# Interface substitutions in a minibinder against 3-dehydroquinate dehydratase

The target is 3-dehydroquinate dehydratase from Brachyspira, an enzyme of the shikimate pathway.

Target sequence: MIKVKNLNIGDGVPKICIPVIEKHKKDVIKYIKDIDKLPIDLIEWRADFYEDSDNNIEEISKEIKKCTSKPIIFTLRSVKEGGNLNIKSNTYDSMINIYKTIIDKKLFSIIDIELLTIKENDIKELIKLSKKENIKTILSNHDFNKTPNKLEIIHRIKKMIKLKADIAKVAYTPKKQKDVLTLLELHNEINNIPLITISMGEEGVITRLFYSVITFASAKRASAPGQIEATKLKYMIDNIYKN

The site is largely helical. Nonpolar target residues, including Leu181, Ile206, Phe210, Met236 and Ile240, lie alongside polar ones such as Glu203, Lys232 and Asn239. The binder has 71 residues and three helices.

Starting binder: MFKDLRKRLEKRIEKFDEENGDDDDDDQKLIKKLLKALLKVLDEFDGDEDKFDDALKEFKDAVKELDDSDD

Structure prediction before any mutation:
Amino acid sequence: MIKVKNLNIGDGVPKICIPVIEKHKKDVIKYIKDIDKLPIDLIEWRADFYEDSDNNIEEISKEIKKCTSKPIIFTLRSVKEGGNLNIKSNTYDSMINIYKTIIDKKLFSIIDIELLTIKENDIKELIKLSKKENIKTILSNHDFNKTPNKLEIIHRIKKMIKLKADIAKVAYTPKKQKDVLTLLELHNEINNIPLITISMGEEGVITRLFYSVITFASAKRASAPGQIEATKLKYMIDNIYKN
Amino acid sequence: MFKDLRKRLEKRIEKFDEENGDDDDDDQKLIKKLLKALLKVLDEFDGDEDKFDDALKEFKDAVKELDDSDD
Repeated sequence: MIKVKNLNIGDGVPKICIPVIEKHKKDVIKYIKDIDKLPIDLIEWRADFYEDSDNNIEEISKEIKKCTSKPIIFTLRSVKEGGNLNIKSNTYDSMINIYKTIIDKKLFSIIDIELLTIKENDIKELIKLSKKENIKTILSNHDFNKTPNKLEIIHRIKKMIKLKADIAKVAYTPKKQKDVLTLLELHNEINNIPLITISMGEEGVITRLFYSVITFASAKRASAPGQIEATKLKYMIDNIYKN
Repeated sequence: MFKDLRKRLEKRIEKFDEENGDDDDDDQKLIKKLLKALLKVLDEFDGDEDKFDDALKEFKDAVKELDDSDD
């Protein structure tokens, strides 16, 4: 279990997060203010969707921070892992510098770092800096085309643990119903880190209600296949986990 | 793997019936359906693959009905 502001992640009840995917500052700010009113636990800023190059990341991040007291996950999702950030040799260092700015200025409570995209030595440095600044880290892996075999998934999660991530995240696409079972079974195999497991699409919807320490919901539009609307998701979770 | 969750769901369903009885509320009926469908998934987790697949589809349908409800 980890604590972020007043939120306990991994206490046995899935925490509801809404991703923010708006492209322009005005829309990002408006959407965050709108969803802040919903019965959700935290917000993810998918900054890979952000298109306003006119503002530096520090300035917009400070404005976002003012919109809510809820924890915010800062995420730059690569194209290879289903997002909008095209990582080339000439943009990799810029991405690392953005993470360092977020950490150094304490702009957000949580950062998402892609295990298979970012070089291992850079991951180690970002995690070390994050711990110094009391910022929690997610190491993540996504595959929008398949679910890797179970042993490979466990290997990736064990690497996230060895690198000292605070939270491990895996999100895969089921090609058969057994792939959904694979994601649920991970929680029997991995007991020493808060674990986010997502089997994407309607086929994997059970993984959005059970075991995952954070579950991702929609308000106006989904950011990933199979997301449930946040108020309906809250209702379902409350009824499942109510004493 | 699911022993604690299973016990909690069985208790929750039993208590749900005691508190709500034969309540005609559509949301209450859909929630009960969801909880029962989940219990079925847990029952078939180590069982026959075809029965697990059927239980998972039933659970997916229950979630969809709740997500689609306009009440």

All structures and binding outcomes described here are computed, and none comes from an experiment. Each mutant is made from, and compared with, the best design so far, called the reference. Substitutions are always in the binder.

## Helices 1 and 2 at the target's C-terminal end

The first mutant combines L5M and D27Q. Binder Leu5 rests against target Phe210, while Asp27 grazes target Tyr235. The mutant ranks better and becomes the reference. Met5 keeps Phe210 and also reaches target Tyr241, whereas Gln27 remains peripheral. The longer, flexible methionine may suit this aromatic patch, although neither substitution is tested alone.

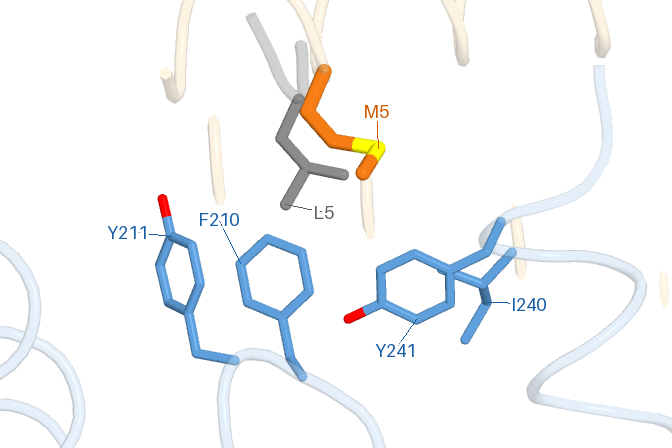
L5M near target Phe210, Tyr211, Ile240 and Tyr241, with the old side chain gray, the new one orange and target residues blue. Dashes in these pictures mark polar contacts in a single prediction; only those that persist from model to model count as bonds in the text.

Q28I and L35D alter helix 2, where Gln28 brushes target Tyr235 and Leu35 meets target Ile240. Together they are predicted to be strongly deleterious. The mutant cannot be placed reliably on the target, plausibly because a carboxylate is costly to bury against isoleucine.

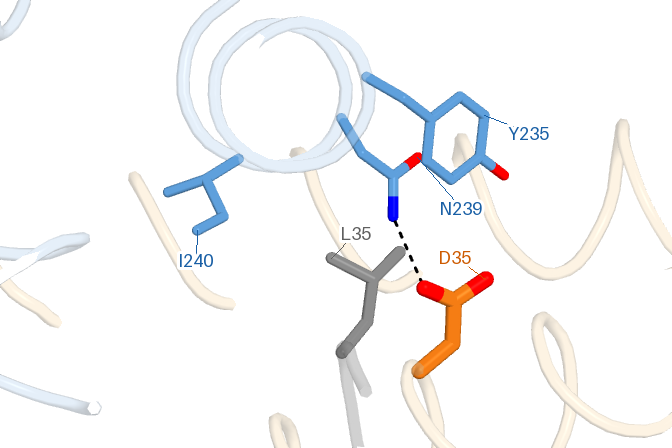
L35D with target Tyr235, Asn239 and Ile240.

R8E replaces an arginine that hydrogen-bonds to target Asn243 and the Tyr241 backbone, and L66G replaces a helix 3 leucine lying against target Tyr235 and Met236, its backbone bonded to Lys232. This mutant ranks far worse, with no dependable binding geometry. Either change could be responsible: glutamate lacks arginine's hydrogen-bond donors, and glycine removes nonpolar surface and destabilizes helices.

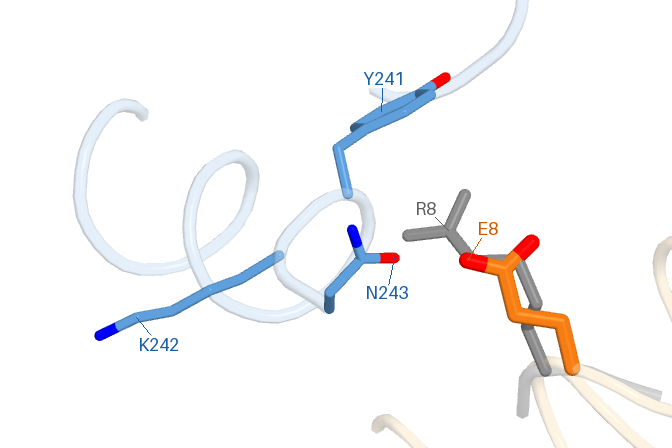
R8E overlaid on the reference pose, with target Tyr241, Lys242 and Asn243.

## Helix 3 and its partners in helices 1 and 2

R12A is paired with K60P. Binder Arg12 bonds to the backbone of target Asn239 and lies along Lys242, while Lys60 contacts target Glu202 and Val205 and forms a salt bridge with Glu203. The prediction is strongly deleterious. Ala12 only skims Asn239, Pro60 loses the salt bridge, and binder Val63 parts from target Leu209. The lost hydrogen bond and a proline within helix 3 are both likely liabilities.

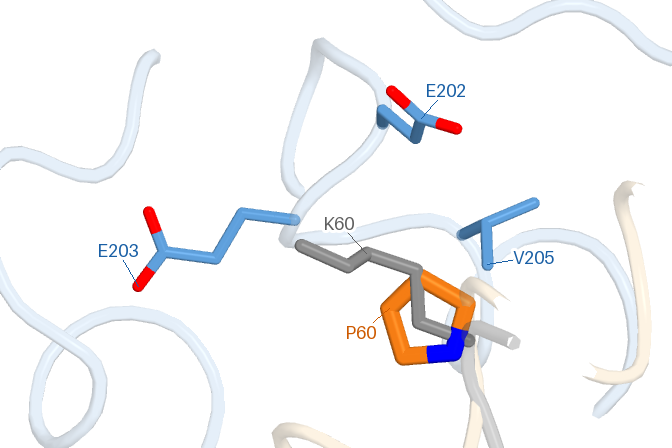
K60P with target Glu202, Glu203 and Val205.

M5P and L34E replace the methionine against target Phe210 and Tyr241 and the leucine against target Met236. The pair ranks far worse, and its placement is uncertain. Proline probably disturbs helix 1, and glutamate brings charge to a nonpolar contact.

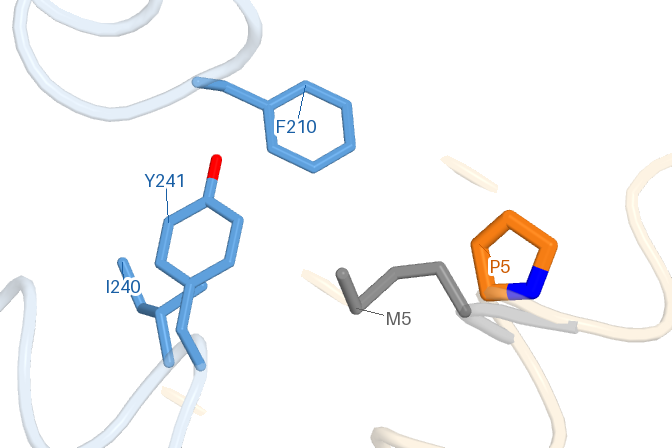
M5P superimposed on the reference pose, with target Phe210, Ile240 and Tyr241.

In helix 3, K57H changes a lysine at the fringe of target Gln177, and F59W changes a phenylalanine seated on target Val205, Ile206 and Leu209. The combination is predicted to be highly deleterious. No reliable complex emerges, perhaps because tryptophan is too large for the space that phenylalanine fills.

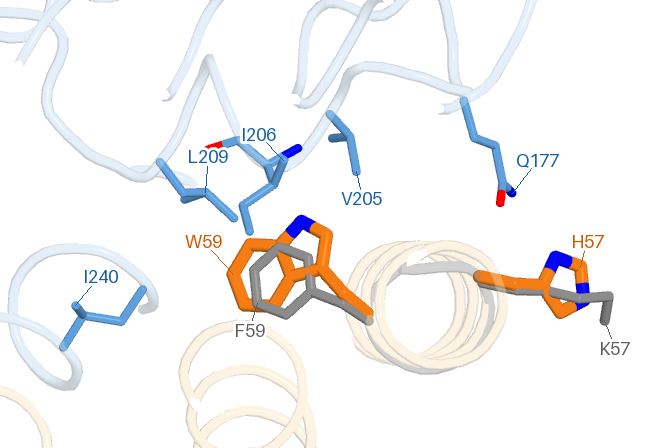
F59W and K57H overlaid on the reference pose, with target Gln177, Val205, Ile206, Leu209 and Ile240.

Q27A shortens the glutamine near target Tyr235, and K60V replaces the lysine paired with target Glu203. The ranking is essentially unchanged. Ala27 stays peripheral, and Val60 touches Glu202 and Glu203 without a salt bridge. Binder Asp53 gains a backbone hydrogen bond with target Gln177, and Val63 again leaves Leu209. The salt bridge thus appears dispensable, which points to proline itself or R12A as the earlier problem.

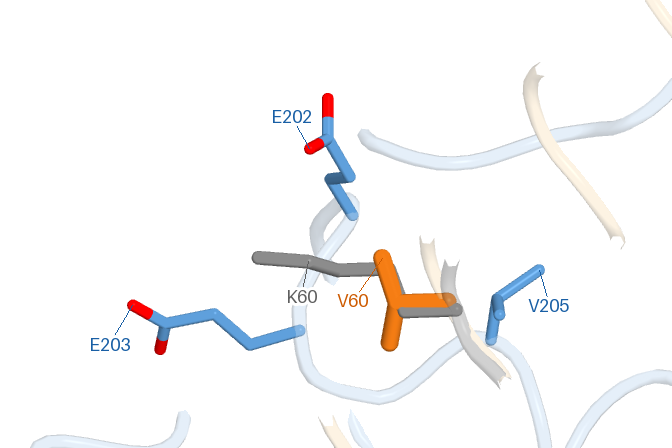
K60V with target Glu202, Glu203 and Val205.

## The N-terminus and the nonpolar face

M1S and F45I replace a methionine in glancing contact with target Tyr211 and a helix 2 phenylalanine spanning target Leu181, Leu184 and Glu185. The mutant ranks far better and is the new reference. Ser1 makes a backbone hydrogen bond with Tyr211, and Ile45 retains only Leu181. Binder Phe2 now contacts Leu184 and Glu185, and Met5 gains Tyr211. A smaller residue at 45 may let helix 1 settle closer, but the two contributions cannot be separated.

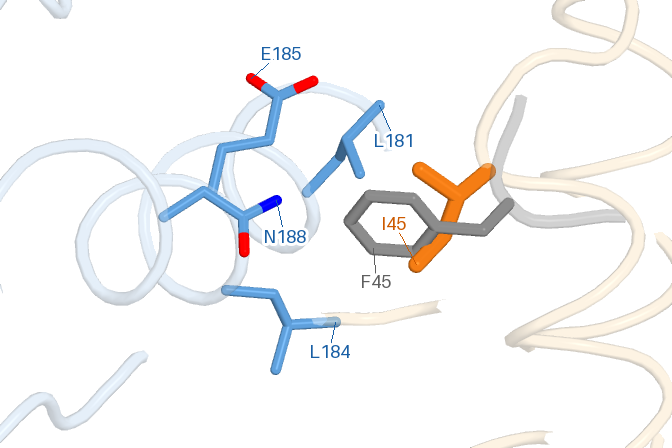
F45I with target Leu181, Leu184, Glu185 and Asn188.

L34F and L66I exchange two leucines that meet target Met236, with Leu34 also touching Ile240 and Leu66 bonding to Lys232 through the backbone. The predicted effect is neutral. Both new residues keep these contacts, Phe34 adds target Leu209, and Met5 regains Tyr241. Elsewhere, the salt bridge from binder Glu19 to target Lys242 and some helix 3 contacts disappear. Both positions seem to tolerate other sizeable nonpolar side chains.

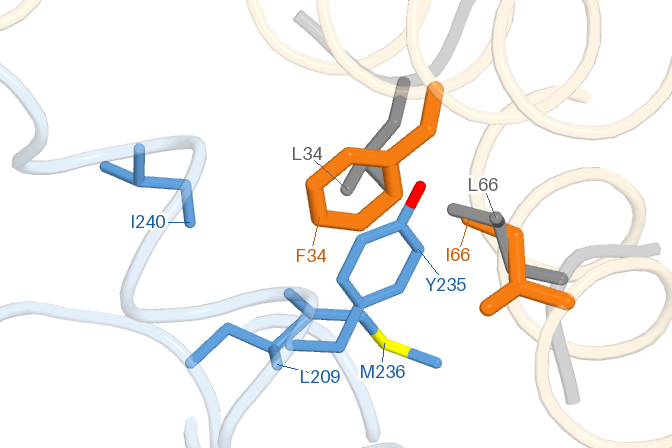
L66I and L34F with target Leu209, Tyr235, Met236 and Ile240.

R12Y and F52W act on opposite ends of the site. Arg12 bonds to both the backbone and side chain of target Asn239, and Phe52 touches target Leu181. This mutant ranks much worse. Tyr12 still bonds to Asn239, though not to its backbone, and Trp52 spreads onto target Gln177 and Val180. Binder Ser1 and Met5 lose Tyr211, and Phe2 loses Glu185. Tryptophan may displace the N-terminus, but the missing backbone bond, shared with R12A, is also a candidate.

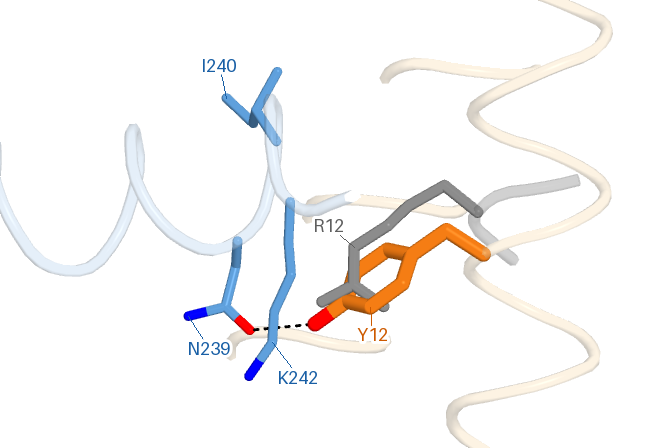
R12Y with target Asn239, Ile240 and Lys242.

L38K and L42M lie in helix 2, where Leu38 contacts target Ile206, Phe210 and Ile240, and Leu42 contacts Phe210. Their predicted effect is strongly deleterious, leaving the binding mode unresolved. A lysine charge in the middle of this nonpolar surface is a likelier cause than the conservative methionine.

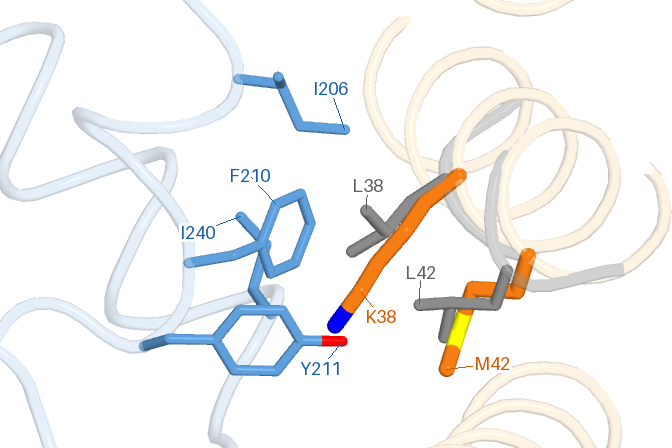
L38K and L42M with target Ile206, Phe210, Tyr211 and Ile240.

S1Y enlarges the residue whose backbone bonds to target Tyr211, and L35S shrinks the leucine on target Ile240. The result ranks far below the reference, again without a trustworthy placement. As with L35D, a polar residue at 35 probably leaves Ile240 poorly covered, though tyrosine may also crowd the N-terminus.

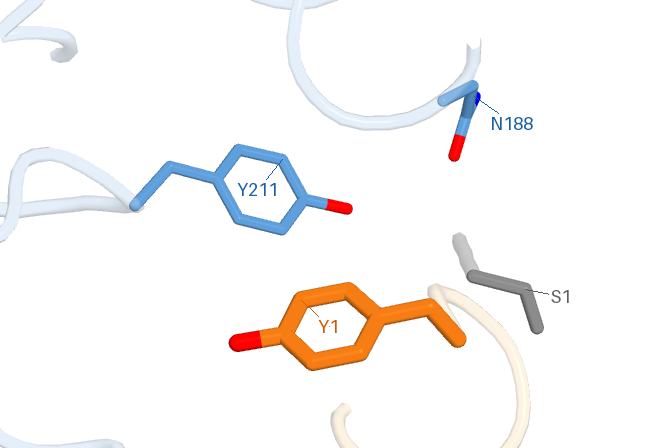
S1Y with target Asn188 and Tyr211.

## Around target Lys232 and along helix 3

I31M changes an isoleucine against target Tyr235 and Asn239, and D67A changes an aspartate loosely adjoining target Ile228, Glu229, Lys232 and Met236. The pair is predicted to be beneficial and is carried forward as the reference. Met31 adds Met236, while Ala67 stays marginal and no longer approaches Glu229. Binder Phe16 gains Asn239 and Gln27 bonds to Lys232, although the Ser1 bond and a contact between binder Lys15 and target Asn243 lapse. Better coverage of Met236 and removal of an acid near Glu229 could each contribute.

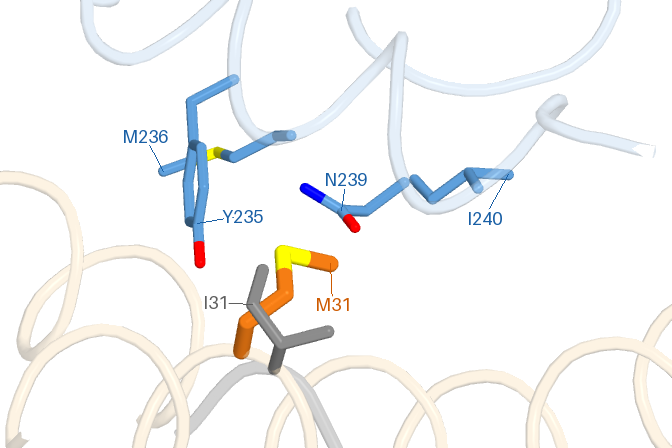
I31M with target Tyr235, Met236, Asn239 and Ile240.

K60V recurs with S69N. Lys60 bridges to target Glu203, and loop residue Ser69 bonds to target Lys232 through backbone and side chain. The mutant ranks about level with the reference. The salt bridge goes, Asn69 keeps only the backbone bond, the Ser1 bond returns, and Phe16 leaves Asn239. Such exposed polar interactions may add little because water competes for them.

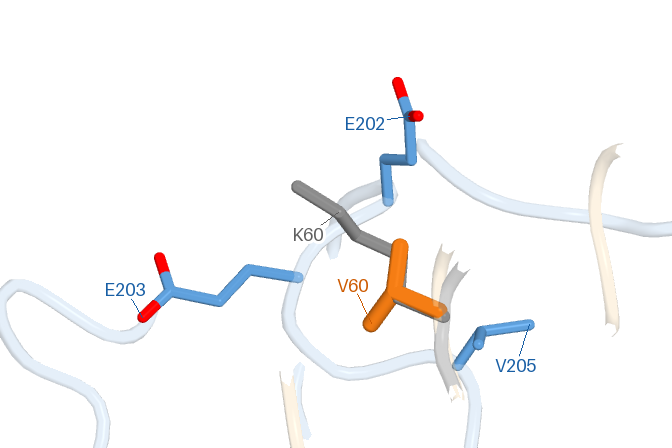
K60V beside target Glu202, Glu203 and Val205.

D43E, at a position with no persistent target contact, accompanies S69N, which replaces the serine bonded to target Lys232. The prediction is neutral. Glu43 likewise stays clear of the target and Asn69 retains the backbone bond, suggesting that the serine hydroxyl is unnecessary.

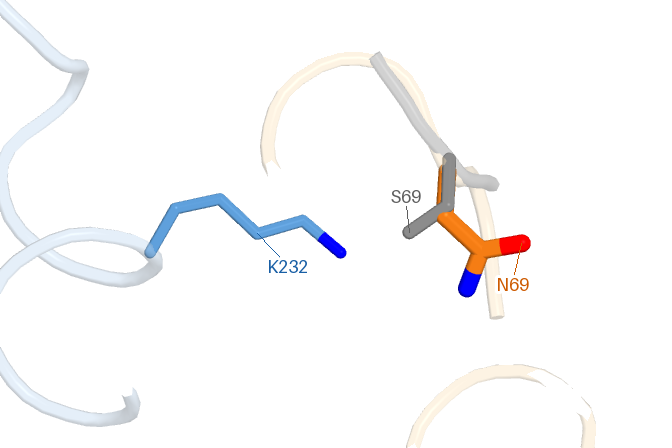
S69N with target Lys232.

D53N alters the aspartate resting on target Gln177, again alongside S69N at target Lys232. The ranking scarcely moves. Asn53 adds backbone and side-chain hydrogen bonds with Gln177, Asn69 behaves as before, and Ser1 bonds to Tyr211. The new bonds may merely replace bonds to water.

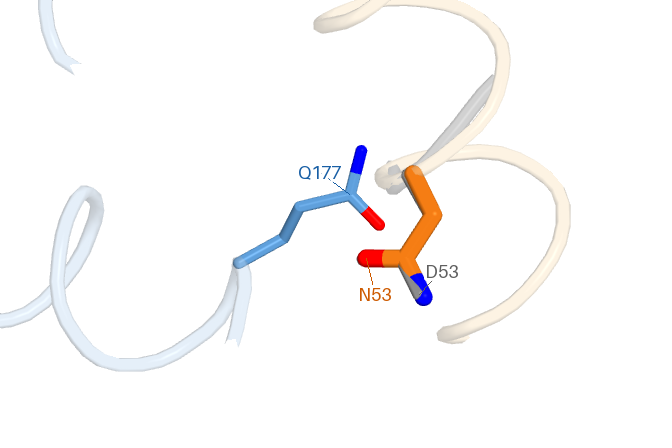
D53N with target Gln177.

E58K reverses a charge with no lasting target contact, while K60V removes the partner of target Glu203. Together they are predicted to be neutral. Lys58 remains off the interface, Val60 touches Glu202 and Glu203, and binder Phe2 loses target Asn188. A positive charge at 60 again appears optional.

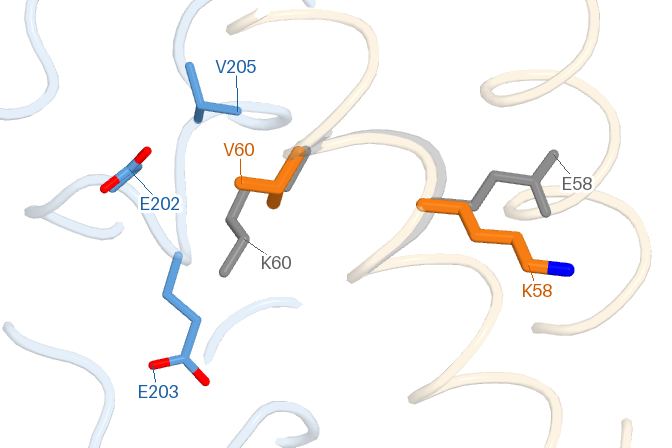
K60V, from the mutant also carrying E58K, with target Glu202, Glu203 and Val205.

## The complete interface

The best design is the reference established by I31M and D67A, which also carries M1S, L5M, D27Q and F45I. It ranks far better than the starting binder, and its interface is predicted with confidence.

Final binder: SFKDMRKRLEKRIEKFDEENGDDDDDQQKLMKKLLKALLKVLDEIDGDEDKFDDALKEFKDAVKELADSDD

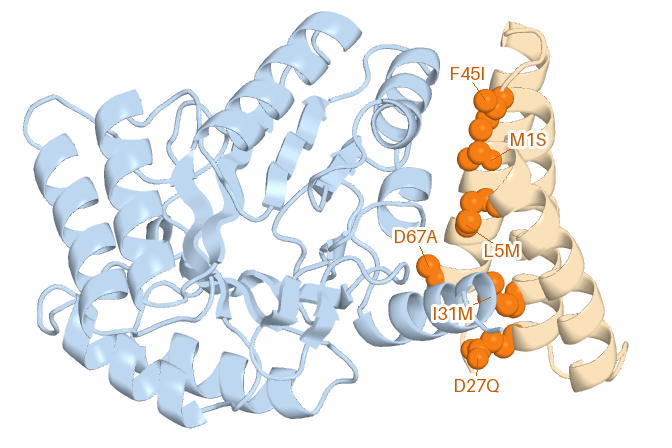
The final complex, with the target pale blue, the binder pale orange and side chains that differ from the start as orange spheres.

The predictions favor a continuous nonpolar face, although paired substitutions leave individual roles inferred. Binder Leu34, Leu35, Leu38, Leu42, Phe59, Val63 and Leu66 cover the target surface running from Val205 and Ile206 through Phe210 to Met236 and Ile240. Phenylalanine at 34 and isoleucine at 66 are tolerated together. The better designs use flexible methionine at 5 and 31, small residues at 1 and 67, and isoleucine at 45, which leaves target Leu184 to binder Phe2.

At the rim, the predictions favor keeping Arg8 and Arg12 as donors to the backbone of target Tyr241 and Asn239. The side chains at 43, 53, 58, 60 and 69 accept some change without predicted gain. Features to avoid, all found in much lower-ranked mutants, are charged or polar residues at 34, 35 and 38, proline or glycine in the contacting helices, and tryptophan at 52 or 59.